# Side-chain variants of a minibinder against a Brachyspira protein

The target is a nucleotide modification associated domain-containing protein from Brachyspira, and the sequence may represent one domain of it.

Target sequence: MMFKKGYLNMNKEELITNKINSLKCRGKYNLDIKESISNMLFNFTKLKHKILKGNYKVKNNLNKLIHYAVNVSLLKQYNYIGYEDIKNKYEELEKLLIKKNTDYGNSFDKTLDEYGLNIALVRIEDKINRFKNLKDKADHKVDEDLKDTILDIAGYGVLFAIYLENKEDK

Starting binder sequence: DRLEDMTEEERQEEFEKAKKELIEKAKQLDDDEDIIDASIKVYAKRSDVVTFDKFESVLDDLLDR

Folding the sequences together gives this model.
């Protein structure tokens, strides 16, 4: 519930909650695992390509990166995902991001303010590269690391989207 | 079979198939967004036999043409 006076001065946790609510109300992303992985990887490619050329109109690329990361996370567990599975994964992501914001303060935004927004690309790409290294290995111990890595891709995506949307509003 | 179990010749053959498919799809496409969208589809079908990094290099070359 947004009060008119506080609308432009939402705290970070409120921004996280609002972004997650926006994402989990979007359309279906029930694709097979291979299509979801391909979409996740290439939407990061689109995002990177645009930002490095000075184009910051990347809202759709970020939203798709996040959605497909959520899909990949679920499809590693289930052969089929429904709307409630997607909602529950986004709520899990929301809790994780709020907890990290409480534990670390707003260090993501501070780092981007100090060093530039390309740092967000570095953070996401580190996780993308870890995912690429792990997904091709024949190792039973890899699945937990993949889950964490995929959730981190989605999490950094949400934080970056919030950061960019807040800059646009100013 | 997994990528780790493939011979170098098998890996190269699968890569050339994916590259050829993307190049053929890209012949009629001028817009970078359309070429990238084609890449999504081609890679999705072959991701169990072709690494992402190798396939993305093909895309990079196409975008620089």
């Amino acid at each position: 519930m947004m009060f008119k006076k506080g609308y432009l001065n939402m705290n970070k946790e409120e921004l996280i909650t609002n972004k997650i609510n926006s994402l989990k109300c979007r359309g279906k992303y029930n694709l097979d695992i291979k299509e979801s992985i391909s979409n996740m990887l290439f939407n990061f490619t689109k995002l990177k390509h645009k930002i490095l050329k000075g184009n910051y109109k990347v809202k759709n690329n970020l939203n798709k990166l996040i959605h497909y990361a959520v899909n990949v996370s679920l499809l590693k567990q289930y052969n089929y995902i429904g709307y409630e599975d997607i909602k529950n994964k986004y709520e899990e992501l929301e809790k994780l991001l709020i907890k990290k914001n409480t534990d670390y303060g707003n260090s993501f935004d501070k780092t981007l303010d100090e060093y530039g927004l390309n740092i967000a690309l570095v953070r996401i790409e580190d996780k993308i590269n870890r995912f690429k290294n792990l997904k091709d290995k024949a190792d039973h111990k890899v699945d937990e690391d993949l889950k964490d890595t995929i959730l981190d891709i989605a999490g950094y995506g949400v934080l970056f989207a919030i950061y960019l949307e807040n800059k646009e509003d100013k | 079979d997994r990528l780790e179990d493939m011979t170098e010749e098998e890996r190269q053959e699968e890569f050339e198939k994916a590259k050829k498919e993307l190049i053929e799809k890209a012949k009629q496409l001028d817009d970078d967004e359309d070429i990238i969208d084609a890449s999504i589809k081609v890679y999705a079908k072959r991701s169990d036999v072709v690494t992402f990094d190798k396939f993305e290099s093909v895309l990079d070359d196409l975008l620089d043409r």

All structures and outcomes here come from computational prediction rather than measurement, and real binding may differ.

## The middle of helix 2 and the N-terminus

The first candidate carries I40V, in the binder's helix 2, and is predicted to bind about as well as the starting design. I40 lies against target S38, N39 and F42 and makes a backbone hydrogen bond to S38. Valine, also branched and nonpolar but a carbon shorter, keeps the packing and loses the hydrogen bond. Nearby, target K46 exchanges its salt bridges with binder E33 and D37 for one with binder D32. The gains and losses seem to balance, and the starting design remains the current lead.

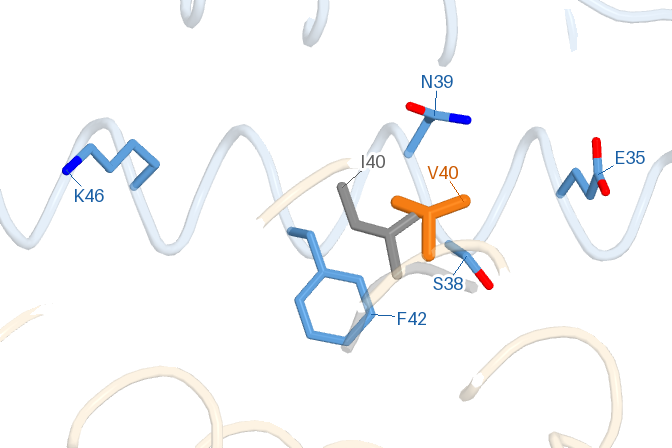
I40V with target E35, S38, N39, F42 and K46, in the close-up colours of gray for the old side chain, orange for the new and blue for the target. Each close-up shows one of several predicted models, with close polar atoms joined by dashes; the text counts only contacts that most of the models share.

With D1N, in the binder's N-terminal loop, predicted affinity rises. The mutation replaces a negative carboxylate with a neutral amide of similar size. Neither residue holds a lasting contact with the target, and the change seen elsewhere is that binder I36 comes away from target F42, so the contacts do not explain the gain. This candidate becomes the current lead, and N1 is carried forward.

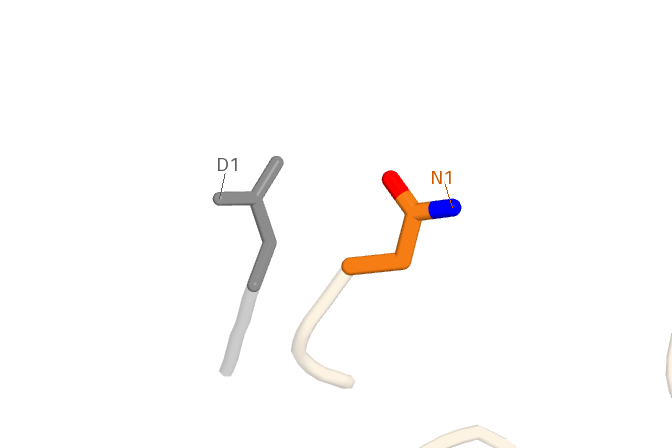
D1N, with no target residue near enough to be drawn.

## Helix 3 and the binder's loops

D53W, near the start of helix 3, is predicted to be neutral. Binder D53 forms a salt bridge with target K132, whereas tryptophan rests against that lysine and hydrogen bonds to target N133. Elsewhere, binder D32 reaches target H49 and binder I36 returns to target F42, while binder E56 loses its hydrogen bond to target T45. Lysine has a long hydrocarbon stem that suits an aromatic ring, so packing may be standing in for the charge pair. The current lead keeps D53.

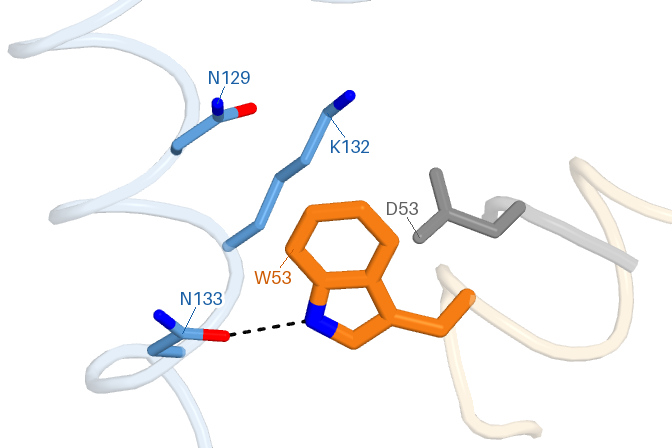
D53W beside target N129, K132 and N133.

S47W, in the loop between helices 2 and 3, is predicted to bind far more weakly. The serine only grazes target K34 and K135, and with tryptophan there the binder can no longer be placed on the target with confidence. That leaves no new contacts to interpret, but a large, rigid ring may be hard to accommodate where this loop approaches the target. The mutation is dropped.

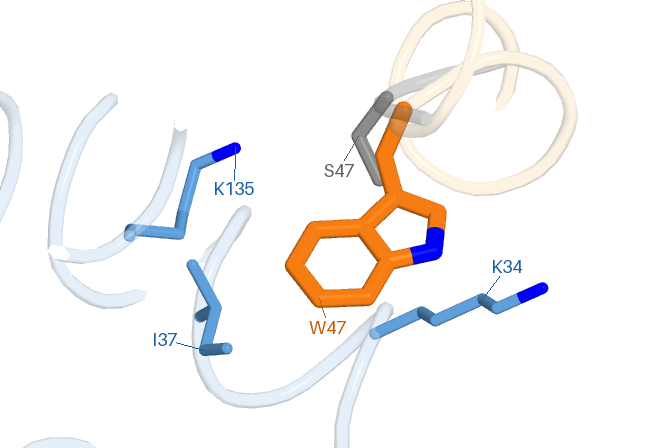
S47W with target K34, I37 and K135.

Back at the binder's N-terminus, R2N is predicted to diminish binding. Neither arginine nor asparagine engages the target consistently, so the contacts offer no explanation. Losing a positive charge could affect this acidic end of the binder itself, though that is conjecture. R2 stays.

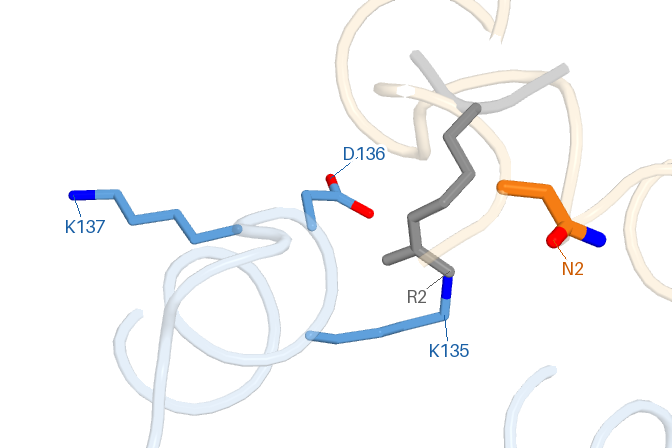
R2N, shown with target K135, D136 and K137.

## Helix 2 and the loop that follows it

The candidate with A44S, toward the end of helix 2, is predicted to bind much worse. The methyl group of binder A44 sits against target E35, and the serine variant has no reliable bound arrangement. Serine adds only a hydroxyl, but that group needs a hydrogen-bond partner if it is shielded from water, and serine also favors a helix less than alanine does. Either cost could matter at a close approach between the proteins. The current lead retains alanine.

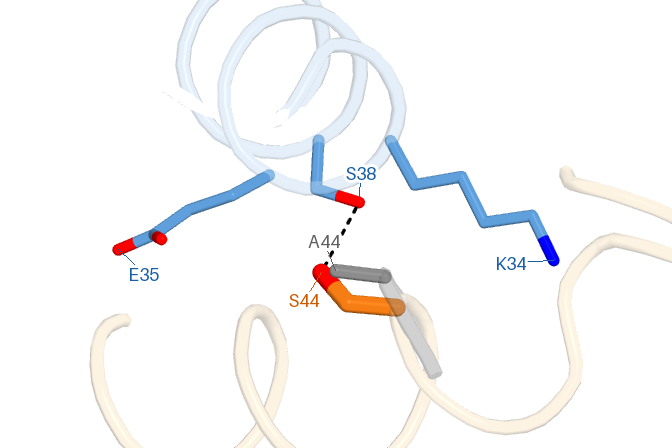
A44S next to target K34, E35 and S38.

S47Q leaves predicted affinity essentially unchanged. Where serine just brushes the target, glutamine lies along target K34 and hydrogen bonds to its backbone, and binder I36 regains its contact with target F42. The loop evidently accepts a longer side chain if it is flexible and polar. The cost of holding that chain still may offset the added contacts, and the mutation is not carried forward.

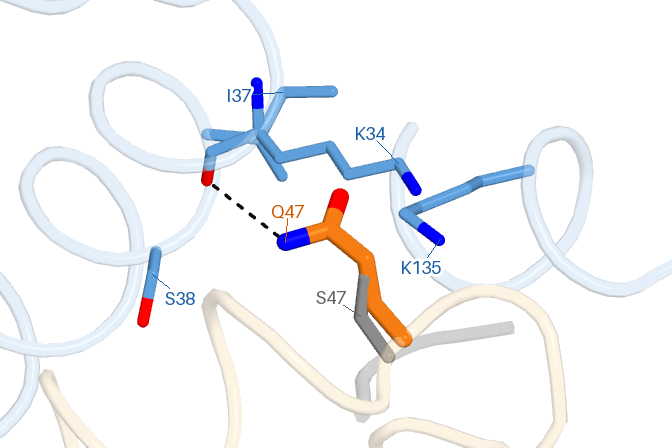
S47Q among target K34, I37, S38 and K135.

At the same position, S47P is predicted to be strongly deleterious. The complex becomes too uncertain to read, although serine had little contact with the target to lose. Proline restricts the backbone and removes its amide hydrogen, so it may distort the loop that sets helix 3 against helix 2. Taken with tryptophan and glutamine, this suggests that position 47 needs an adaptable residue more than any particular contact. Serine is kept.

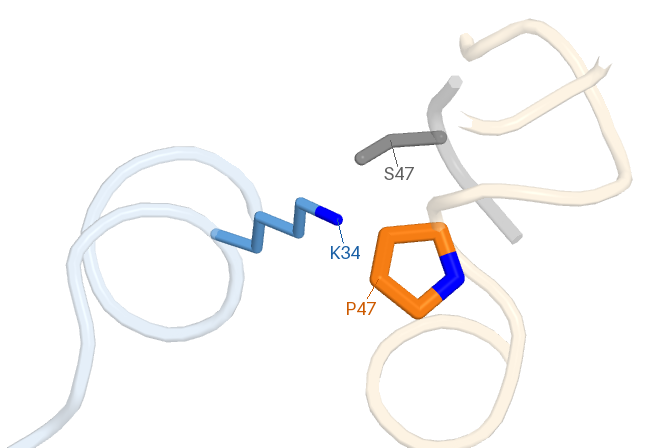
S47P with target K34.

Predicted affinity falls steeply with I36D, early in helix 2. In the current lead, I36 leans on target K46, and the aspartate variant yields no trustworthy placement. An acid beside a lysine might look attractive, but isoleucine probably uses the lysine's nonpolar stem, and the ring of target F42 is close by. A short, charged side chain would cover that surface poorly and be costly to remove from water. The current lead is unchanged.

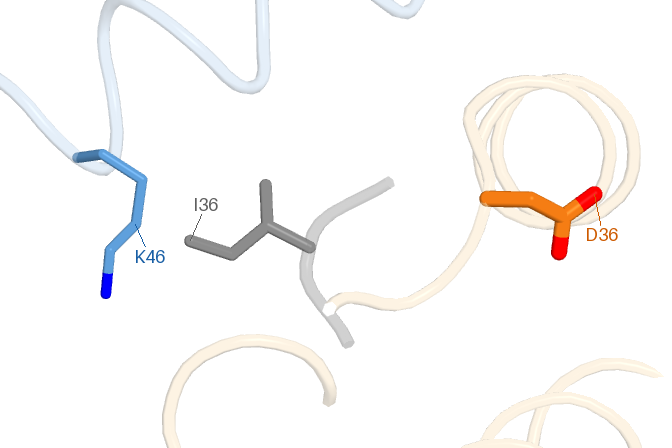
I36D, with the variant laid onto the earlier design's pose and target K46 drawn.

## The face of helix 3

F55M, in helix 3, is predicted to bind far more tightly. Binder F55 packs against target F42, whereas methionine makes only glancing contact with it, so added contact cannot account for the gain. Target F42 is also surrounded by binder S39, I40, Y43 and L59. One possibility is that a slimmer, flexible side chain lets the two helices settle around it more comfortably than a second aromatic ring allows. This candidate becomes the current lead, now carrying D1N and F55M.

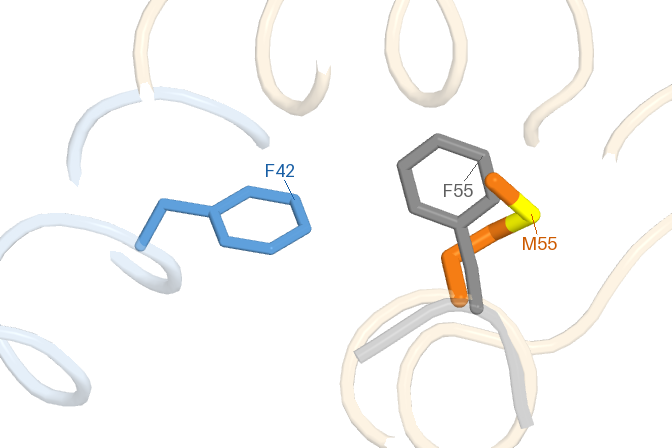
F55M beside target F42.

The D53S candidate is predicted to bind more weakly. Serine gives up the salt bridge to target K132 and hydrogen bonds to target D136 instead. Binder E56 then pairs with target K132 and abandons target T45. Farther off, binder E33 loses its salt bridge to target K46 and binder D32 picks up target H49. Aspartate and the tolerated tryptophan both engage target K132, which suggests that reaching this lysine from position 53 matters more than the charge itself. D53 is retained.

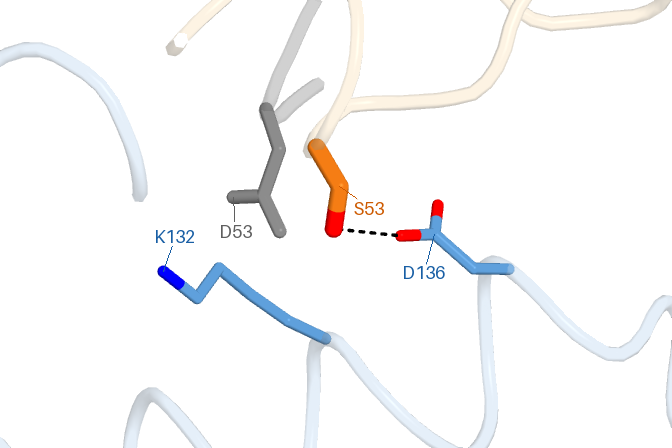
D53S with target K132 and D136.

## The acidic edges of the binder

E33Q, near the start of helix 2, makes no appreciable difference to predicted binding. Binder E33 lies against target K46 and forms a salt bridge with it, while the uncharged glutamine hardly reaches it. Salt bridges at the edge of an interface compete with water and often contribute little, which may be the case here. The current lead keeps its glutamate.

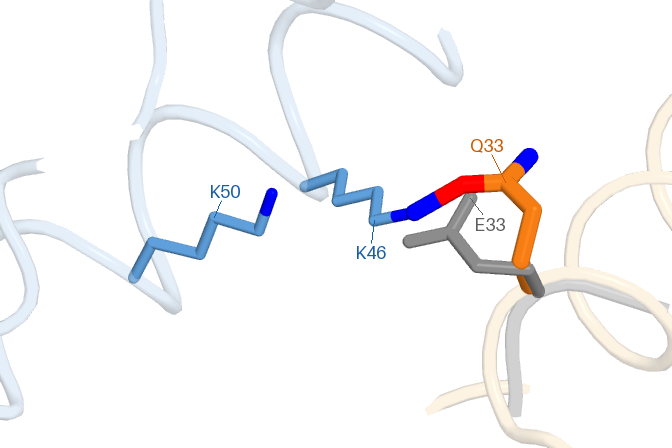
E33Q near target K46 and K50.

In the N-terminal loop, E4D is predicted to be neutral. Binder E4 rests against target K137, and aspartate, with the same charge on a shorter chain, only skims target D136. The contact with K137 therefore appears dispensable. The mutation is not adopted.

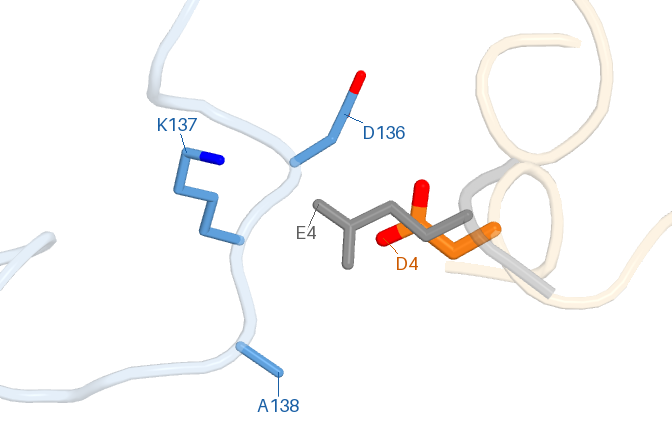
E4D with target D136, K137 and A138.

## Along the target helix from E35 to H49

I36R, in binder helix 2, is predicted to diminish binding severely. Isoleucine packs against target K46, and with arginine no dependable complex emerges. A long, positive side chain could both crowd the site and repel that lysine. Since aspartate also fares badly, the simpler inference is that position 36 needs a nonpolar residue and tolerates neither charge. Arginine is set aside.

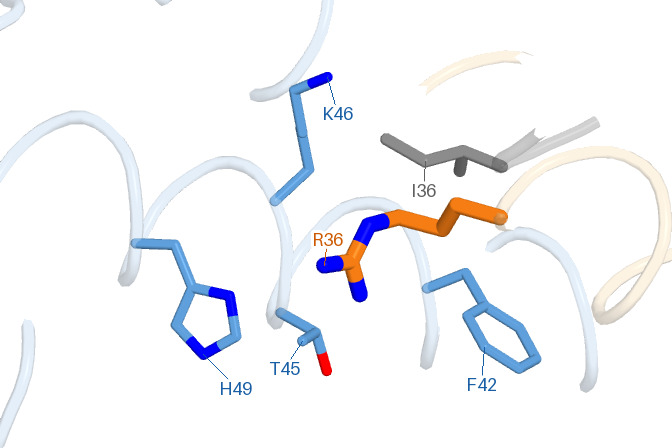
I36R among target F42, T45, K46 and H49.

With E56T, in helix 3, predicted affinity falls a long way. Binder E56 both packs against target T45 and hydrogen bonds to it, whereas threonine scarcely makes contact. Threonine can form hydrogen bonds too, but it is probably too short to span this gap, and its branching next to the backbone is less suited to a helix. The result is consistent with D53S, where a weaker prediction also accompanies loss of the contact with target T45. E56 stays.

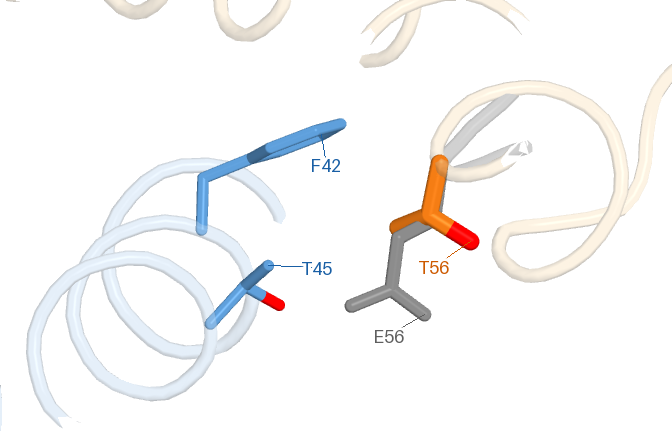
E56T with target F42 and T45.

I36V is predicted to boost binding. In the current lead, isoleucine contacts target K46, while the smaller valine fits against both K46 and target F42. The surroundings shift as well: binder D32 takes over the salt bridge to target K46 from binder E33, which hydrogen bonds to target N61, and binder L63 meets target H49. Valine preserves the nonpolar character that aspartate and arginine lack, and its smaller size may let this end of the binder seat better. It joins D1N and F55M in the current lead.

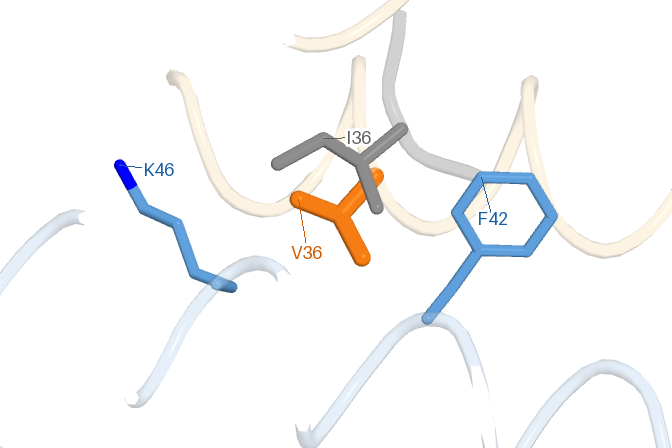
I36V beside target F42 and K46.

A44R, in helix 2, is predicted to bind far worse. Alanine packs against target E35, and arginine keeps that contact, adds a salt bridge to it and also lies against target K34. These contacts look favorable and do not by themselves explain the loss. Together with A44S, the result suggests a site suited to a small, nonpolar side chain, where a new charge pair cannot repay the cost of fitting in a bulky polar group. The current lead keeps A44.

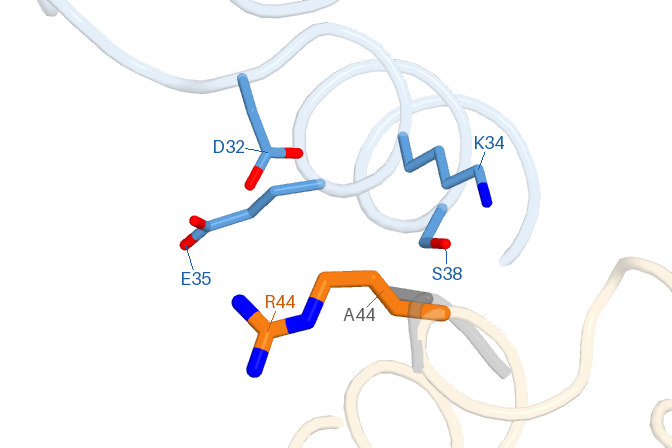
A44R with target D32, K34, E35 and S38.

## The whole interface

The best design in the series combines D1N, I36V and F55M. It is predicted to bind far more tightly than the starting design, and its interface is modelled with confidence.

Final binder sequence: NRLEDMTEEERQEEFEKAKKELIEKAKQLDDDEDIVDASIKVYAKRSDVVTFDKMESVLDDLLDR

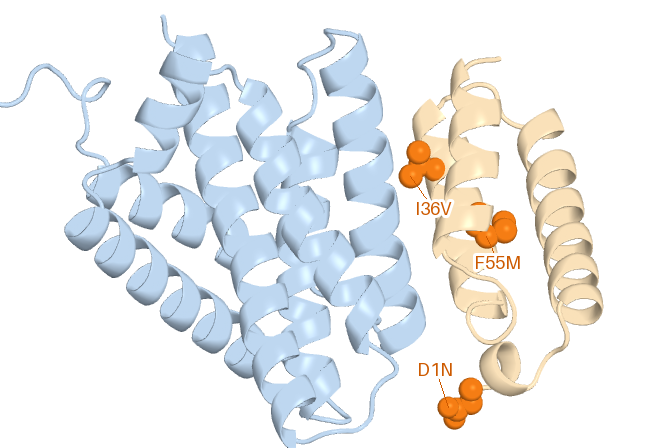
The whole final complex, with the target in pale blue, the binder in pale orange and the side chains that differ from the start as orange spheres.

The predictions favor a binder whose helices 2 and 3 form a mostly nonpolar cradle around target F42. Binder V36, S39, I40, Y43, F52 and L59 all touch that residue, with I40 and Y43 extending to target S38 and F52 to target L41 and K132. Of these, S39, Y43, F52 and L59 are never varied, so their roles rest on the modelled contacts alone. Around the cradle, modest size is favored: valine over isoleucine at binder position 36, methionine over phenylalanine at 55, either isoleucine or valine at 40, and alanine at 44.

Outside this center, the predictions favor polar and acidic side chains facing a lysine-rich surface. Binder position 56 does best with the reach of glutamate toward target T45, and position 53 with a residue that engages target K132, by charge or by packing. Binder D32, E33 and D64 pair with target K46, K50 and K53 respectively, although the charge on E33 appears dispensable in the design where it is varied. At the binder's N-terminus, asparagine at 1 and arginine at 2 are preferred for reasons the contacts do not reveal.

The predictions disfavor either charge at binder position 36, serine or arginine at 44, serine at 53, threonine at 56, and tryptophan or proline at 47, where serine and glutamine are both acceptable. Throughout, how a side chain suits its site appears to be a better guide to predicted binding than whether it adds a contact.